Designing a minibinder for a Planctomycetaceae protein

The target was a carboxypeptidase regulatory-like domain-containing protein from Planctomycetaceae.

Target sequence: MSNRYIICSCLLLLTGCGQASDGMALTPVSGTINYQGEPIQEGVIRLIPQTGNSAPARTAQINAGNYQFTDRSAVKPGTYQVKISAYQGETGLPGDQPGGSSSSRKQYLPEQFNTKSTIEPITIPPDSDPIQHDFHLQ

Starting binder sequence: QVKISYEIFYKMFKILIKVLFKKNGEEEDEEEEYEIEDYIALMFEKLWNKLSDSQLLELLLRLAKALVEKYGNEEVKEIYIFLKKLQ

Structure prediction before any mutation:
Amino acid sequence: MSNRYIICSCLLLLTGCGQASDGMALTPVSGTINYQGEPIQEGVIRLIPQTGNSAPARTAQINAGNYQFTDRSAVKPGTYQVKISAYQGETGLPGDQPGGSSSSRKQYLPEQFNTKSTIEPITIPPDSDPIQHDFHLQ
Amino acid sequence: QVKISYEIFYKMFKILIKVLFKKNGEEEDEEEEYEIEDYIALMFEKLWNKLSDSQLLELLLRLAKALVEKYGNEEVKEIYIFLKKLQ
């Protein structure tokens, strides 16, 4: 798809997105993530709205086995596919180091937790108290 | 008051960051692309969580302007023009 169509689509969304807030409360979600019993020291968790869920996606850092979705990144009601990745070695954005190399970081979780995630979807009810949800990846 | 859709700004941010850190290189394989997407998404979420809509708009405007001036990228130029209209 052309990037120009993406920009045009964003313009159309802005005209529709000028509406008032949907009024739904955001739910803080937090917890721990381990893989085979070991806390994930560094990684990323994503909540991807399933088909029919118009909520925005959410992304959070996993740090020392902990993650949180808070404040403006708290979660709207709906059902989300969960994707979890974990990294070993030096981290950071491409180009953060001298030489711009990303070869020092390595994603080590099997694809069933990220690119082809089969993690149990999480459902956030409307007007929920904060949720603590732990992930035990095998 | 500027009201900004998370998804619209994320898409534009992703384009800008890819121009900033990636050259006209070969397409990455799927695993490398996923990892790059992880870091871009995490960076945007931190900005989204810390900045107001107006501050985020200003940040994206400044980034887009710098990239147009440095590289002359047409897609980034379209993003810059679009963001200017929101100001």

All structures, and all verdicts on whether a change strengthened, weakened or maintained binding, came from computation rather than measurement.

The first design made the changes K3→H, E32→Q and I36→A to the binder and came out ahead of the starting sequence in the prediction. K3, in the opening loop, had only grazed target L14, and histidine found no lasting partner. Positions 32 and 36, in helix 2, made no consistent contact before or after, so the contacts did not explain the gain. This design became the incumbent, the one on which further changes were built.

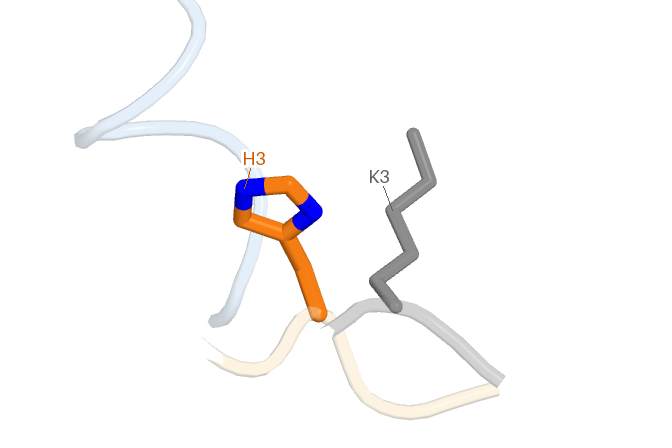
K3→H, with no target residue near enough to draw; close-ups show the old side chain in gray, the new one in orange and target residues in blue. Only one of the repeated predictions is pictured each time, with dashes for its possible hydrogen bonds; the text goes by what most predictions agree on, which may be fewer bonds.

With E35→L, E45→D and S52→T, the next design was a much poorer predicted binder. In helix 2, E35 had rested against target Y87 and Q107, contacts that leucine lost. E45 had hydrogen-bonded to target S73 and the T59 backbone. Aspartate, one carbon shorter, kept only the S73 bond, suggesting that reach mattered. Loop position 52 stayed marginal. The binder also shifted, and its D38 lost a salt bridge to target R46.

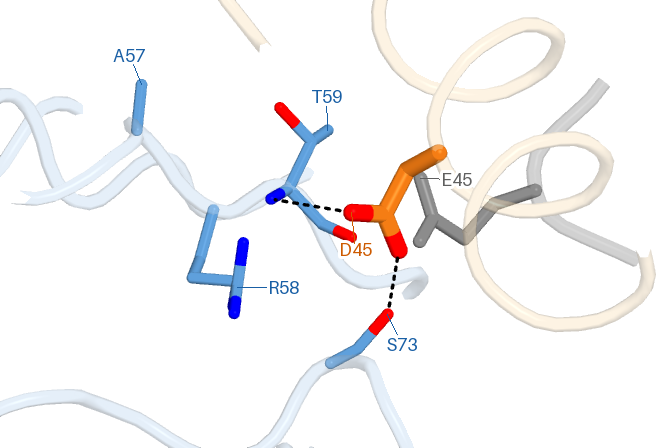
E45→D beside target A57, R58, T59 and S73.

Combining E45→Q, N49→W and S52→Q produced a large predicted loss. Glutamine had the length of glutamate without its charge, and kept only the bond to the target's T59 backbone. Further along helix 2, N49 had hydrogen-bonded to target S73 and the T70 backbone, whereas bulky tryptophan merely brushed the surface. Q52 found no partner. Thinning this polar network was a plausible cause, though no single change could be blamed.

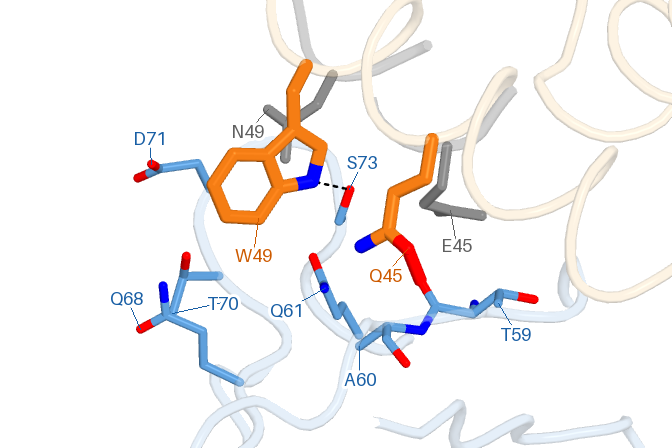
E45→Q and N49→W near target T59, Q61, T70 and S73.

E35→D, L42→Y and N49→Q, all in helix 2, were predicted to impair binding severely. No reliable bound arrangement emerged, so the new contacts were unknown. In the incumbent, L42 sat among target V44, T59, A60 and Q61, where a tyrosine ring may have been too large. The other changes also altered the reach of side chains that had touched the target.

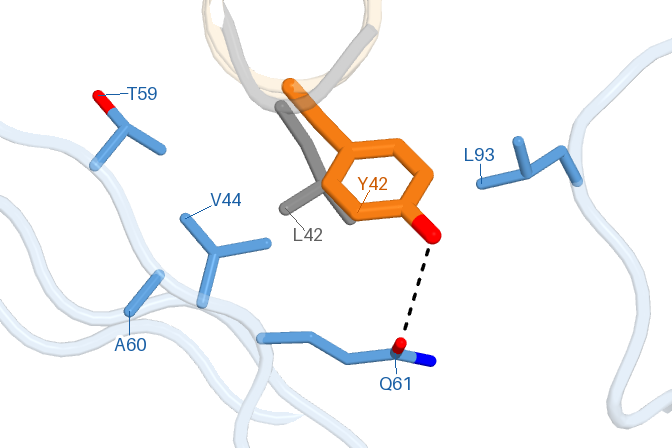
L42→Y with target V44, T59, A60, Q61 and L93.

A design carrying K14→Q, E31→D and D38→N was about level with the incumbent in the prediction and was not adopted. Position 14 stayed off the interface, and position 31 traded a glancing contact with target Q107 for one with T115. D38, in helix 2, had formed a salt bridge with target R46 and hydrogen bonds with S85 and Y87. Of these, neutral asparagine kept only the S85 bond. In a shifted pose, however, binder E35 bonded to S85 and Y87, and binder E45 paired with target R58, which may have compensated.

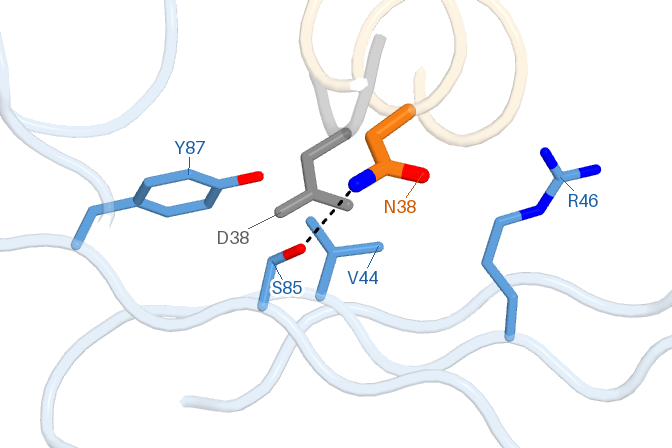
D38→N among target V44, R46, S85 and Y87.

E37→A, N49→M and L51→Y together came out behind in the prediction. Position 37 remained at the fringe of target R46. Methionine lay along the target loop from T70 to S73 but gave up the hydrogen bonds of asparagine, so broader contact was perhaps a poor substitute for polar pairing. Tyrosine at loop position 51 preserved the backbone hydrogen bond to target R72.

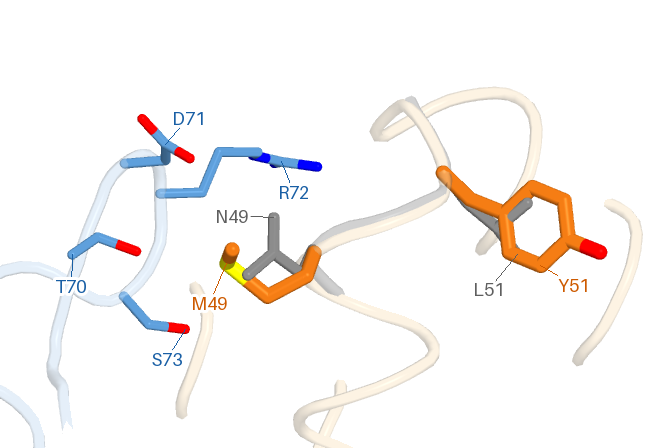
N49→M and L51→Y beside target T70, D71, R72 and S73, with the old binder laid onto the new pose.

The changes E31→D, E45→Q and W48→D gave a far poorer predicted binder, for which no trustworthy complex was obtained. E31 had been peripheral, but E45 had linked target T59 and S73, and W48, late in helix 2, had both leaned on and hydrogen-bonded to target R72. A broad aromatic ring can cradle an arginine in a way that a small aspartate cannot, so two neighboring anchors may have been weakened at once.

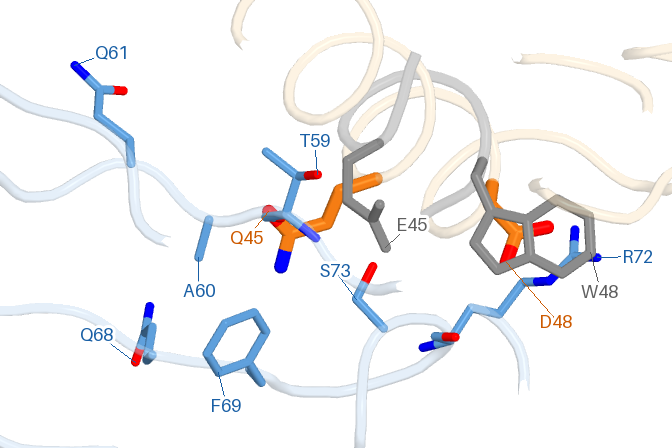
E45→Q and W48→D near target T59, Q61, R72 and S73, with the variant laid onto the earlier design's pose.

Y6→P, E31→D and N49→Q were predicted to improve binding. At the start of helix 1, where proline is often well tolerated, P6 met target P56 and R58, whereas tyrosine had met P56 and A57. D31 skimmed target T115. Q49 kept the hydrogen bond to the target's T70 backbone and rested against S73, so N49→Q could not by itself have ruled out binding earlier. Binder E45 also gained a salt bridge to target R58, and binder E30 reached T115. The credit could not be divided, and all three changes passed into the new incumbent.

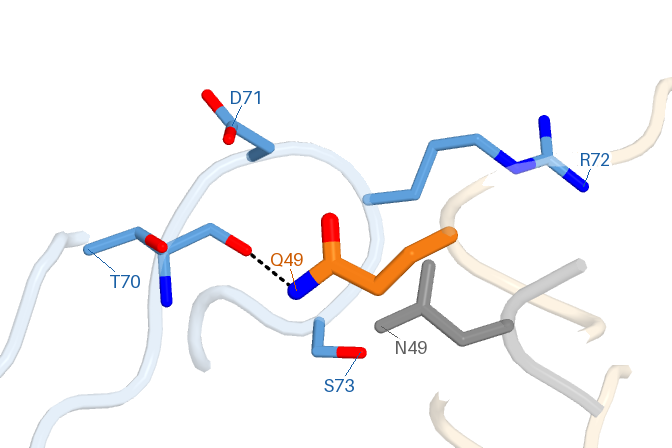
N49→Q alongside target T70, D71, R72 and S73.

K14→Q, L20→Y and L51→G fell far behind that incumbent in the prediction. Neither helix 1 position engaged the target before or after. Glycine at 51 lost the backbone hydrogen bond to target R72, possibly because its flexibility loosened the loop. More distant hydrogen bonds went too: from binder E7 to the target's A57 backbone, and from the backbone of binder Y34 to target R46.

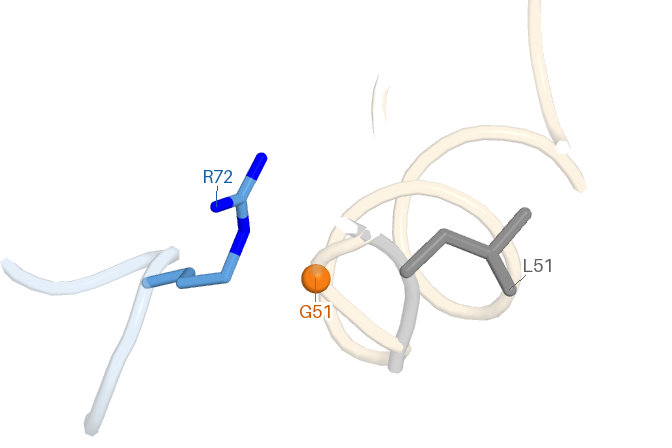
L51→G next to target R72.

The design with Y10→S, E28→Y and D38→N was a poorer predicted binder. Positions 10 and 28 had no stable target partners in either form. N38 again held target V44 and S85 while losing R46 and Y87. This time binder E35 picked up only the Y87 bond, and the bonds from binder E7 and Y34 disappeared. The cost of neutralizing position 38 therefore seemed to depend on the rest of the binder.

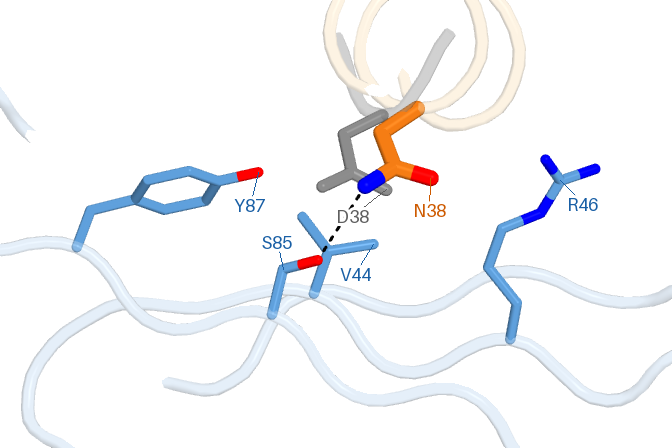
D38→N with target V44, R46, S85 and Y87.

A predicted loss followed L20→Y, E28→Y and E35→I. Both tyrosines stayed clear of the target, like the residues they replaced. Isoleucine still touched target Y87 but no longer Q107, and the binder moved, separating its Y34 from target R46. A branched hydrocarbon may have suited this partly polar patch less well than a flexible glutamate.

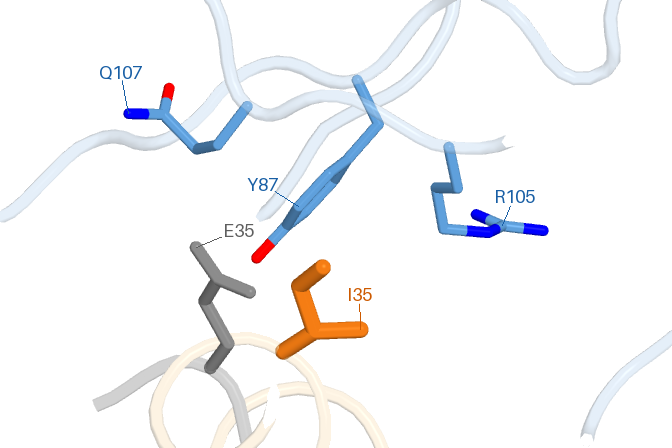
E35→I near target Y87, R105 and Q107.

P6→R, D38→T and K46→L were predicted to impair binding greatly. R6 hydrogen-bonded to the target's A57 backbone but brought a positive charge close to target R58. Threonine at 38 touched target V44 and R46 without any of the polar bonds of aspartate, while position 46 still only grazed target Q61. Repulsion at one site and lost pairing at another could both have contributed.

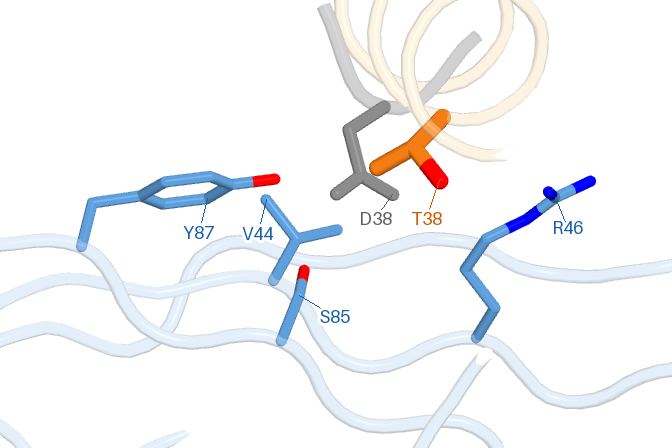
D38→T among target V44, R46, S85 and Y87.

H3→N, E37→Y and E45→W brought a large predicted loss, and no dependable pose could be modelled. H3 had been free of the target, but in this incumbent E37 formed a salt bridge with target R46 and E45 formed one with R58. Aromatic residues could supply neither, and tryptophan may also have crowded the site by target T59 and S73.

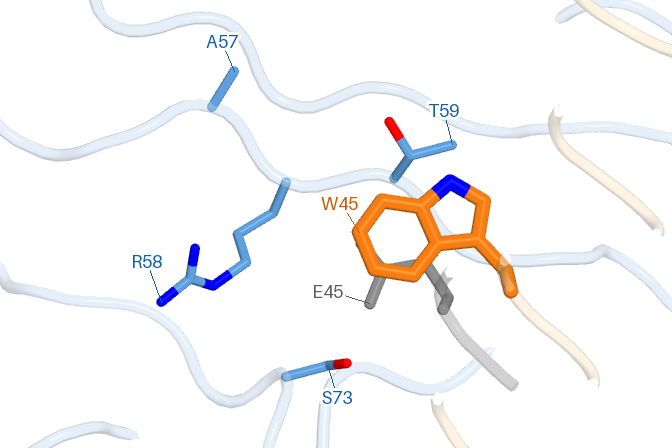
E45→W with target A57, R58, T59 and S73.

The chemically conservative set E37→D, E45→D and L51→I came out far behind in the prediction. D37 lost the salt bridge to target R46, and D45 retained the bond to S73 but let go of R58 and T59. I51 preserved the backbone bond to target R72, although binder Q49 lost its bond to T70. Both acids had kept their charge, suggesting that charge was of little use without the length to deliver it.

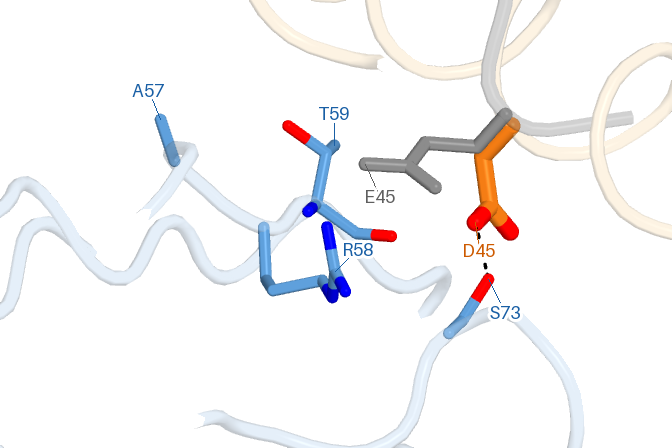
E45→D beside target A57, R58, T59 and S73.

I4→R, E35→Y and L42→I made a poorer predicted binder. In the opening loop, arginine abandoned the hydrophobic contact between I4 and target L14. Y35 lay against target Y87 and R105 instead of Y87 and Q107. I42 met the same target residues as leucine, so its contacts offered no explanation. The pose shifted, and binder E7 and Y34 again lost their hydrogen bonds.

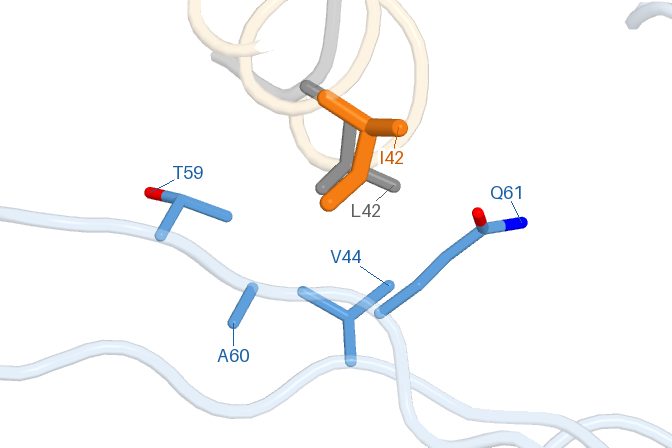
L42→I among target V44, T59, A60 and Q61.

D38→L, Q49→K and L51→M were predicted to impair binding. Leucine touched target R46 but could form neither the salt bridge nor the hydrogen bonds of D38. Lysine stayed against target S73 without bonding to T70, and methionine lost the backbone bond to R72. The binder shifted as well, and the combined loss of polar anchors probably explained the result.

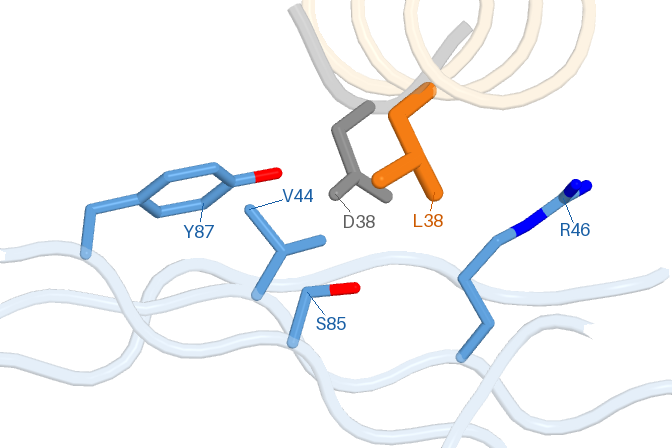
D38→L with target V44, R46, S85 and Y87.

The best predicted binder overall was thus the eighth design, carrying K3→H, Y6→P, E31→D, E32→Q, I36→A and N49→Q.

Final binder sequence: QVHISPEIFYKMFKILIKVLFKKNGEEEDEDQEYEAEDYIALMFEKLWQKLSDSQLLELLLRLAKALVEKYGNEEVKEIYIFLKKLQ

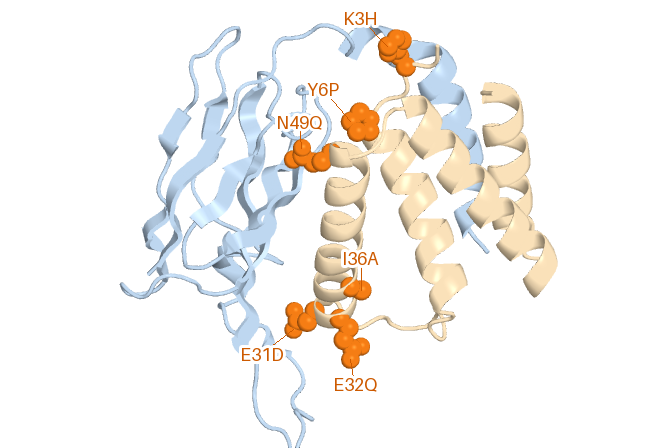
The whole final complex, with the target in pale blue, the binder in pale orange and side chains that differ from the start as orange spheres.

Since changes always came in groups, the lessons for single positions were inferences. The predictions favored a helix 2 that presented acids of the right length to the target's arginines. Glutamate at binder position 45 reached target R58, T59 and S73, and every design replacing it fell far behind. Aspartate at 38 joined target R46, S85 and Y87, with asparagine tolerated in only one setting. Glutamate was also preferred at 37, beside target R46, and at 35, beside Y87 and Q107.

Around these acids, the favored binder kept Y34 against target R46, a medium-sized aliphatic residue at 42 by V44 and T59, and an amide at 49 for the T70 backbone. Its W48, L51 backbone and D53 held target R72, while I4, I8, I15, I79 and F82 covered the target's hydrophobic I7, L11 and L14, though most of these were never varied. The predictions argued against shortening or neutralizing E45, putting hydrophobic residues in place of the interface acids, bulky rings at 42 or 49, glycine at 51, and positive charge near target R58.